Mutating a nanobody against a DUF2958 domain

The surface this nanobody covers on its target, a DUF2958 domain-containing protein, is a set of beta strands bordered by loops and a helix, with aromatic side chains lying among glutamates. All structures and binding outcomes here are computed, and none has been checked by experiment.

Target sequence: MQLITDEIRRQLPPLYTTENTSDPVAWVKYFTPDSSWTWYAAEFDGQDTFFGLVQGLEEELGYFSLAELQQARGPSGLPIERDLHFQPTPLSQLRQRIRT

Starting nanobody: DVQLVESGGGLVQPGGSLRLSCAYSGSTYRIFRMDWYRQAPGKERELVAGIIRKAAGFADSTNYADSVKGRFTISRDSAKNTVYLQMNSLKPEDTAVYYCNAIVRYNSNDVDYWGQGTQVTVSS

Co-folded model of the target and the binder:
Amino acid sequence: MQLITDEIRRQLPPLYTTENTSDPVAWVKYFTPDSSWTWYAAEFDGQDTFFGLVQGLEEELGYFSLAELQQARGPSGLPIERDLHFQPTPLSQLRQRIRT
Amino acid sequence: DVQLVESGGGLVQPGGSLRLSCAYSGSTYRIFRMDWYRQAPGKERELVAGIIRKAAGFADSTNYADSVKGRFTISRDSAKNTVYLQMNSLKPEDTAVYYCNAIVRYNSNDVDYWGQGTQVTVSS
């Protein structure tokens, strides 16, 4: 499955662009079909480096690599997939941590 | 901005161990890489070890100067906003001021932030 397309490259703003945005938008979702890991990308450098929200054992903001996503395999040997039904969504709506 | 504070330095005998800590604060989620450098009197500052968080769920990527491979280990605890340098089998040539460095990545360039340094002295 193709994780990056020309359309996605056009939608994702450059790295650091959303630093002053109170609630950045995630444009693409990647996930493991055989486990519970999810990556939501909000920024991309056009080549390899994403910035966004990562959900797995814990949830955190940070950088992650296109090449590593392409090479990764889950516990049953399945590759990471792109959610083809994902709609652009503010990061605040995607966070799993309890808010008070 | 990113602020860095090193600690854990001191005097140790050859063959001994120390663990350095680097507490970081500010725009911490924009830190792309953390490095340890050292500078001995009269010498240039040199890279000792570096750490980059890979995609979540994968081990961090680390690199080491040849002179410290197998003796030093860099690690991070993101819950504590701290990077560590575990230094084992210390030698007199490891004597230096050790500096923490954080790199924030922008699309066109990286920006460095530095701590104040912590002294490590390895002496009989």

Numbering is sequential along each chain and follows no antibody scheme. Mutations are always in the nanobody, and each mutant is compared with the baseline, the best design up to that point.

We begin with A55L in CDR2, where the alanine has no steady contact with the target. The predicted effect is strongly negative. The mutant cannot be placed reliably, so no contacts explain the loss; perhaps the loop, as it stands, accommodates leucine poorly.

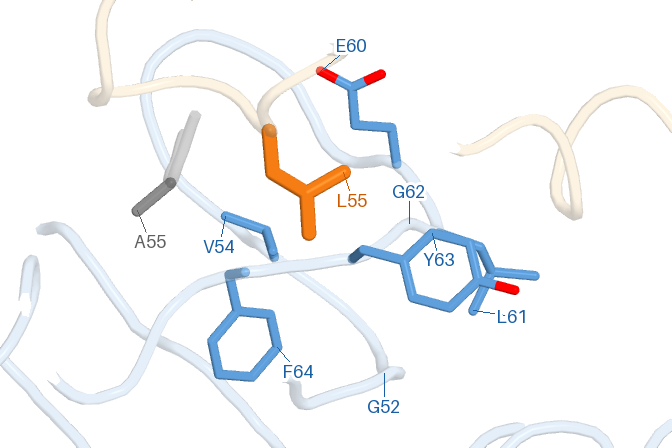
A55L (old side chain gray, new orange) superposed on the baseline pose, with target V54, E60, L61 and Y63 in blue. In every panel, a dashed line is a polar contact in that particular model; the discussion ignores those that don't recur across predictions.

In R30Y+R53K+V104T+Y106S, the best-connected residue replaced is R30 of CDR1, which forms salt bridges with target E19 and E43, hydrogen-bonds to T18 and lies against Y16 and F51. Nanobody R53 grazes target E60 and L61, while V104 and Y106 rest on target Y16. Computed binding goes down sharply, and the pose becomes uncertain. Tyrosine cannot form arginine's salt bridges, a plausible cause, though the other mutations may contribute.

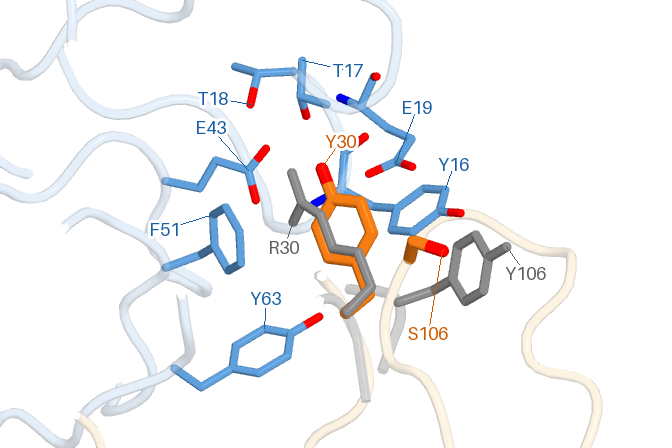
R30Y and Y106S superposed on the baseline pose, near target Y16, E19, E43 and F51.

S27R+A56L+F58L+Y106E touches all three CDRs. S27 brushes target E19, and A56, F58 and Y106 meet target W37, A72 and Y16, respectively. The mutant comes out behind in the prediction. With no dependable binding geometry, the cause is unresolved, although a new glutamate seems ill suited to an acidic surface.

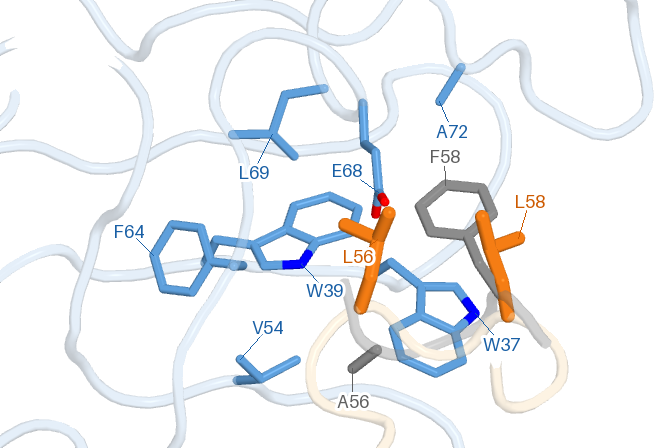
A56L and F58L with target W37, W39, L69 and A72.

N107K replaces a CDR3 asparagine that contacts target P14 and D45 and hydrogen-bonds to the backbone of L15. This is predicted to destabilize the complex. No clear pose emerges, but the longer lysine may be unable to reproduce that close backbone bond.

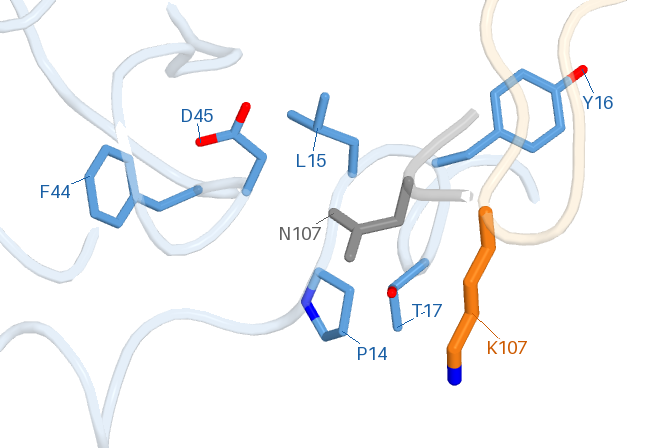
N107K superposed on the baseline pose, beside target P14, L15 and D45.

Y29S+A56G+Y106R+N107K combines that lysine with other mutations. Y29 hydrogen-bonds to target E19 and leans on F51, while A56 meets target W37, Y106 meets target Y16, and N107 sits by target L15. Computed binding goes up, and this becomes the baseline. S29 now lies against target F51 and L61, G56 and R106 make only light contacts, and K107 rests on target Y16 with a backbone hydrogen bond to E19. Elsewhere, A55 gains a backbone-to-backbone bond with target Y63 and F58 reaches target L69, although R30 loses its E19 salt bridge. The loops seem to have resettled, perhaps helped by glycine's flexibility, but no single mutation can take the credit.

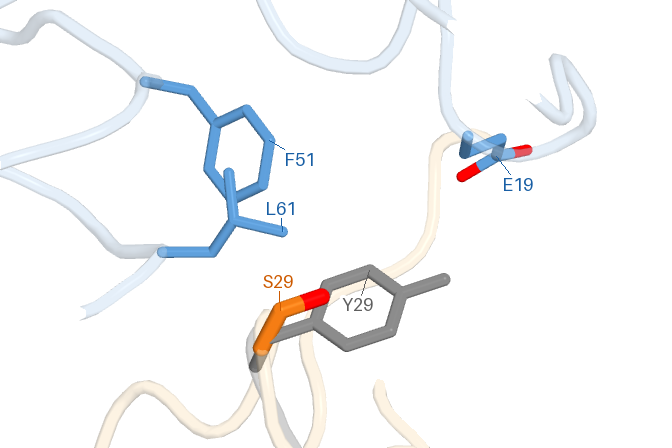
Y29S with target E19, F51 and L61.

S29T+G57I puts branched side chains in place of the serine on target F51 and L61 and a glycine that skims target W37. The mutant falls far behind in the prediction. I57 reaches target W37 and W39, but T29 loses F51. Threonine may fit poorly, or isoleucine may restrict a backbone that glycine left free.

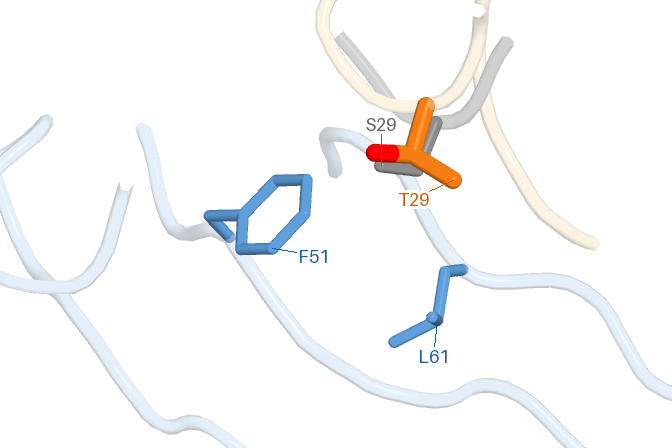
S29T beside target F51 and L61.

Next is I52V+R53I+A55L+V104L. I52 and V104 have no steady target contact here. R53 forms a salt bridge with target E60 and bonds to the L61 backbone, and A55 lies on target E60 and G62. Computed binding is essentially unchanged, so the baseline stays. L55 extends to target V54 and L61, while I53 loses the polar bonds and only grazes target Y63. A gain and a loss may be cancelling.

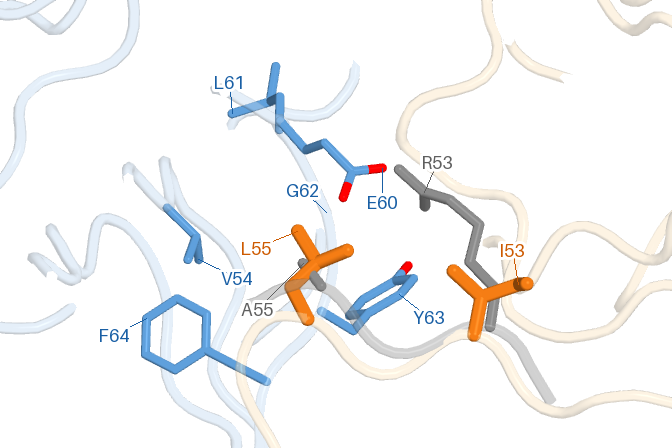
A55L and R53I with target V54, E60, L61 and Y63.

I31N+R53Y+K54A+G56K replaces both R53, paired with target E60, and K54, paired with target E68. I31 lightly touches target Y63, and G56 skims the target around W37 and W39. The combination is predicted to destabilize the complex severely. Its placement is unreliable, but removing both CDR2 salt bridges is a likely cause, and lysine may crowd position 56.

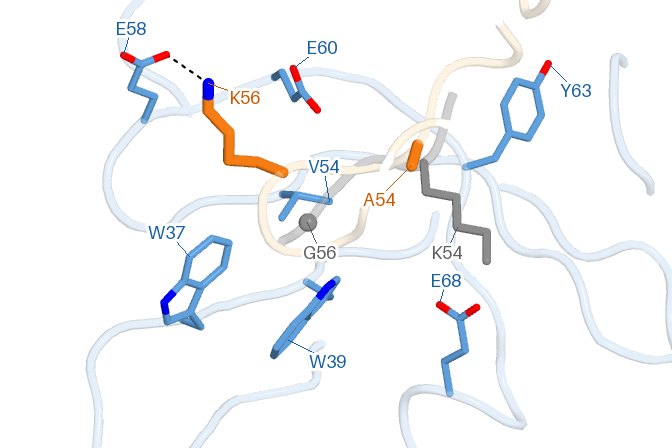
G56K and K54A with target W37, W39, E60 and E68.

In I31T+G57L+R105N+R106H, R105 rests on target Y16, and the others make glancing contacts: I31 with target Y63, G57 with W37, and R106 with Y16 and E19. The predicted effect is large and negative. Yet L57 gains both target tryptophans, the CDR3 contacts persist, and only T31 drifts away. The contacts explain little, though losing positive charge near an acidic surface could matter.

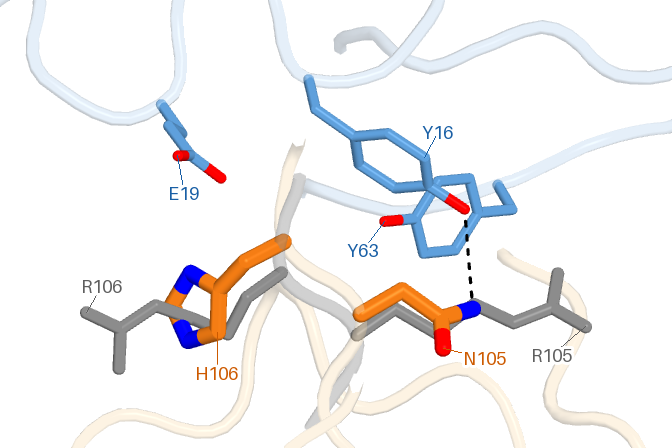
R105N and R106H near target Y16, E19 and Y63.

G57N alone changes the glycine that brushes target W37. The prediction hardly moves, and the baseline is kept. Asparagine finds no steady partner, so glycine appears dispensable here, while a small polar replacement adds nothing.

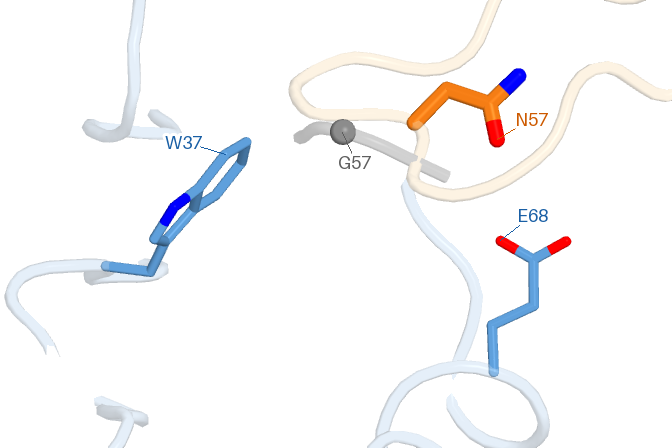
G57N with target W37 and E68.

R30L changes the arginine that bridges to target E43, hydrogen-bonds to T18 and lies against E19 and F51. Computed binding drops steeply, and the nanobody has no well-defined position. This single mutation isolates the importance of R30. Leucine offers hydrophobic surface but neither charge nor side-chain hydrogen bonds, which are probably what this site needs.

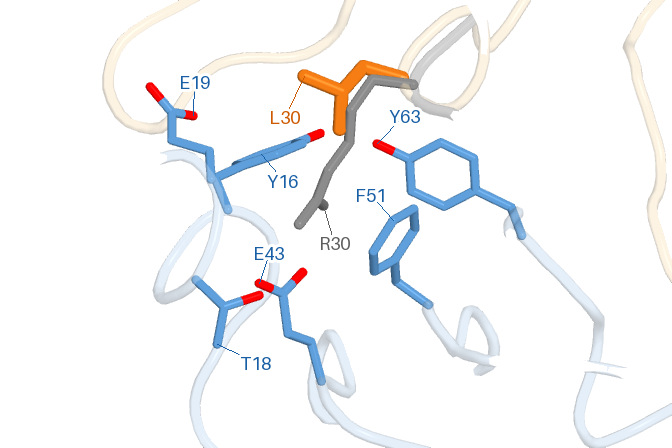
R30L among target T18, E19, E43 and F51.

R53I+A55L+R105F+K107R revisits R53 and A55, both at target E60, and alters the two CDR3 residues resting on target Y16. It comes out behind in the prediction. L55 again broadens its contacts and I53 again loses the salt bridge. F105 and R107 stay on target Y16, with R107 bonding to its backbone while the bond to E19 disappears. Since the same CDR2 pair appeared in a neutral mutant, suspicion falls on the CDR3 mutations, without proof.

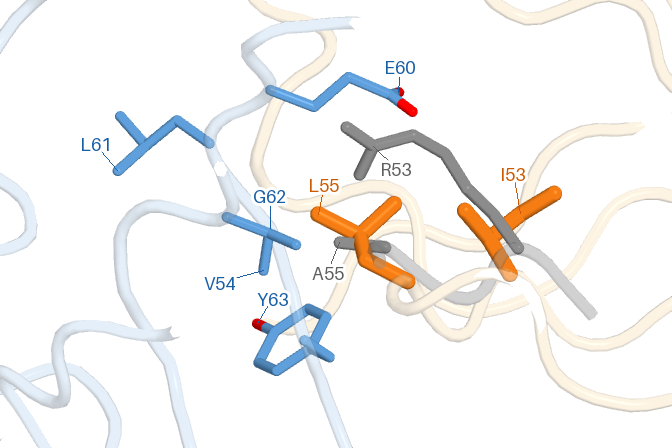
A55L and R53I beside target V54, E60, G62 and Y63.

F58I+R105A shrinks the phenylalanine lying among target W39, E68, L69 and A72, along with the arginine on target Y16. The predicted effect is neutral, and neither mutation is kept. I58 trades the helix for target W37 and W39, and A105 still touches target Y16. Alternative hydrophobic packing may compensate, and the R105 side chain seems dispensable in this setting.

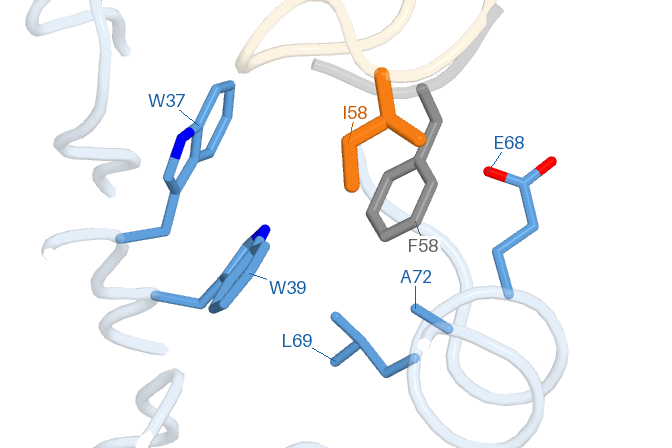
F58I with target W37, W39, E68, L69 and A72.

G57L+F58V changes the same phenylalanine and the neighboring glycine by target W37. Computed binding goes down. L57 contacts target W37 and W39, but V58 retains only target E68. Valine is probably too short to fill the space that phenylalanine occupied.

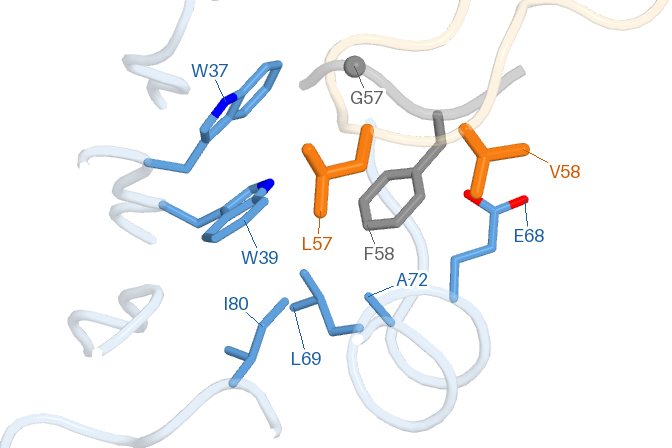
F58V and G57L with target W37, W39, E68 and A72.

S29N+I31F+R53Y+K54L alters S29 on target F51 and L61, I31 near target Y63, and the basic pair bridging to target E60 and E68. The prediction puts it far behind. N29 loses target F51, F31 gains nothing, Y53 has no steady partner, and L54 makes only light contacts. Once more, a large loss accompanies removal of both CDR2 salt bridges, suggesting that these charges help anchor the loop.

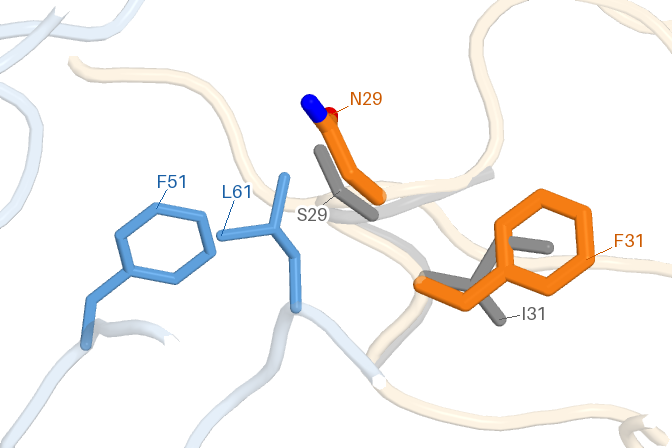
S29N and I31F near target F51 and L61.

A55L now returns alone, with the alanine lying on target E60 and G62 and sharing a backbone bond with Y63. It is predicted to stabilize the complex and becomes the baseline. Leucine keeps those contacts and adds target V54 and L61, plausibly burying more hydrophobic surface. The same mutation was very costly in the starting design, so its value depends on context. The adjacent A56G may have made room, but that is not tested separately.

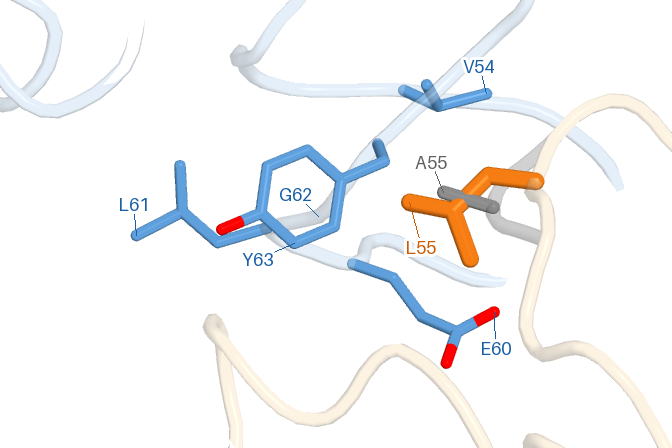
A55L with target V54, E60, L61, G62 and Y63.

G57M+I103K changes the glycine skimming target W37 and a CDR3 isoleucine with no steady target contact. The predicted effect is positive, and both are carried forward. M57 lies against target W37 and W39, while K103 has no steady partner. Nanobody R30 and R105 gain contact with target Y63, as F32 and the L55 backbone lose theirs. Flexible methionine may suit the tryptophans, but isoleucine and leucine reached them too in mutants that fell behind, so the added charge of K103 could also be responsible.

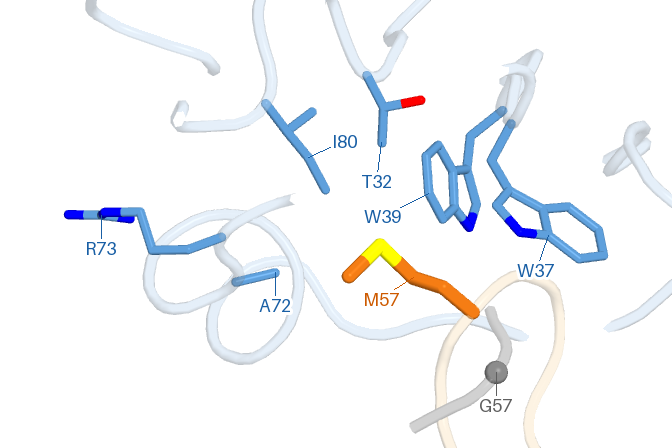
G57M with target T32, W37, W39 and I80.

R30K+R53D+G56L+R105T replaces the arginines at target E43 (R30), E60 (R53), and Y16 and Y63 (R105), plus the glycine near target W37 and W39. Computed binding falls heavily, and no trustworthy pose remains. Aspartate would likely repel target E60, and lysine may not reproduce the bonding of R30, but the causes cannot be separated.

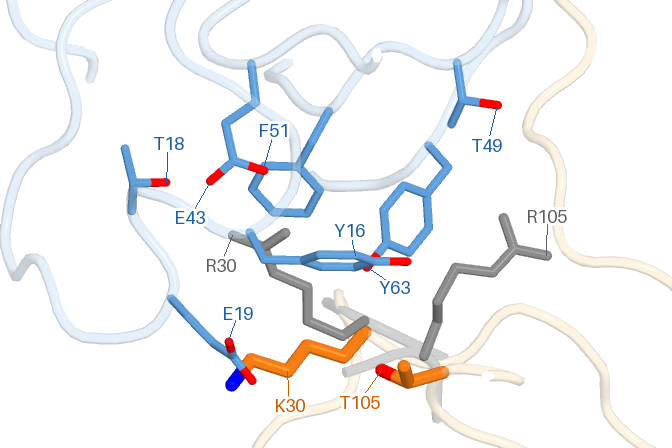
R30K and R105T superposed on the baseline pose, near target Y16, T18, E43 and Y63.

S29N+R30S changes the serine on target F51 and L61 and the arginine holding target T18, E43, F51 and Y63. It is predicted to destabilize the complex greatly. N29 preserves the serine's contacts, whereas S30 keeps only target Y63, and R105 loses its backbone bond to that residue. As with R30L, losing the arginine is the likeliest explanation.

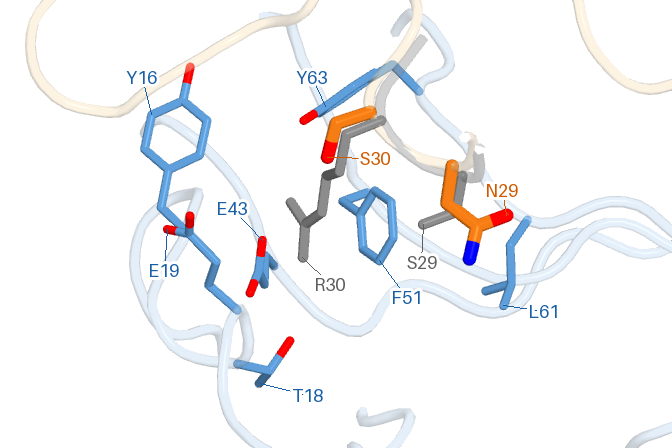
R30S and S29N with target T18, E43, F51, L61 and Y63.

The best design is therefore the starting nanobody with Y29S+A55L+A56G+G57M+I103K+Y106R+N107K. It comes out far ahead of the start in the prediction, with a confidently modelled interface.

Final nanobody: DVQLVESGGGLVQPGGSLRLSCAYSGSTSRIFRMDWYRQAPGKERELVAGIIRKLGMFADSTNYADSVKGRFTISRDSAKNTVYLQMNSLKPEDTAVYYCNAKVRRKSNDVDYWGQGTQVTVSS

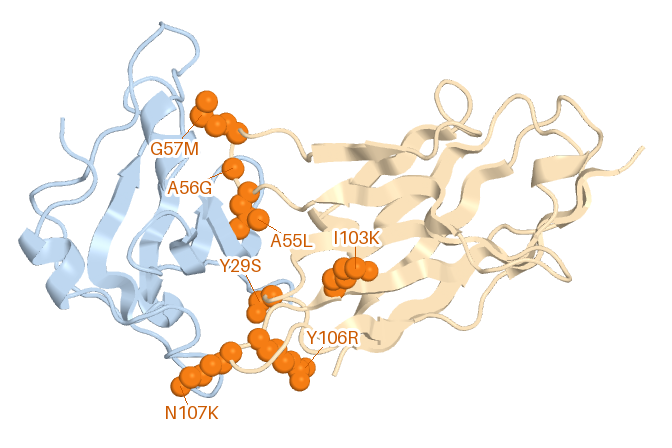
The final complex, target pale blue and nanobody pale orange, with side chains that differ from the start as orange spheres.

Against this target, the predictions favor positive charges placed at the glutamates, with hydrophobic packing between them. Nanobody R30, at target E43 and T18, has the clearest support, since every mutant replacing it falls far behind. R53 and K54 pair with target E60 and E68. Framework R76 also bridges to target E60, and S78 hydrogen-bonds to target E58, though neither is tested by mutation.

For packing, the predictions favor serine at 29 against target F51 and L61, leucine at 55 against target V54 and L61 in the setting that includes G56, and a sizeable hydrophobic residue at 58, where phenylalanine spans target W39 and the helix. Methionine at 57, on the tryptophans, is supported only together with K103. In CDR3, R105 and K107 cover target Y16, although lysine at 107 is unfavorable when introduced alone. The predictions argue against replacing R30, removing both CDR2 charges, introducing acidic residues, or enlarging position 56, with the last three supported only by combined mutations.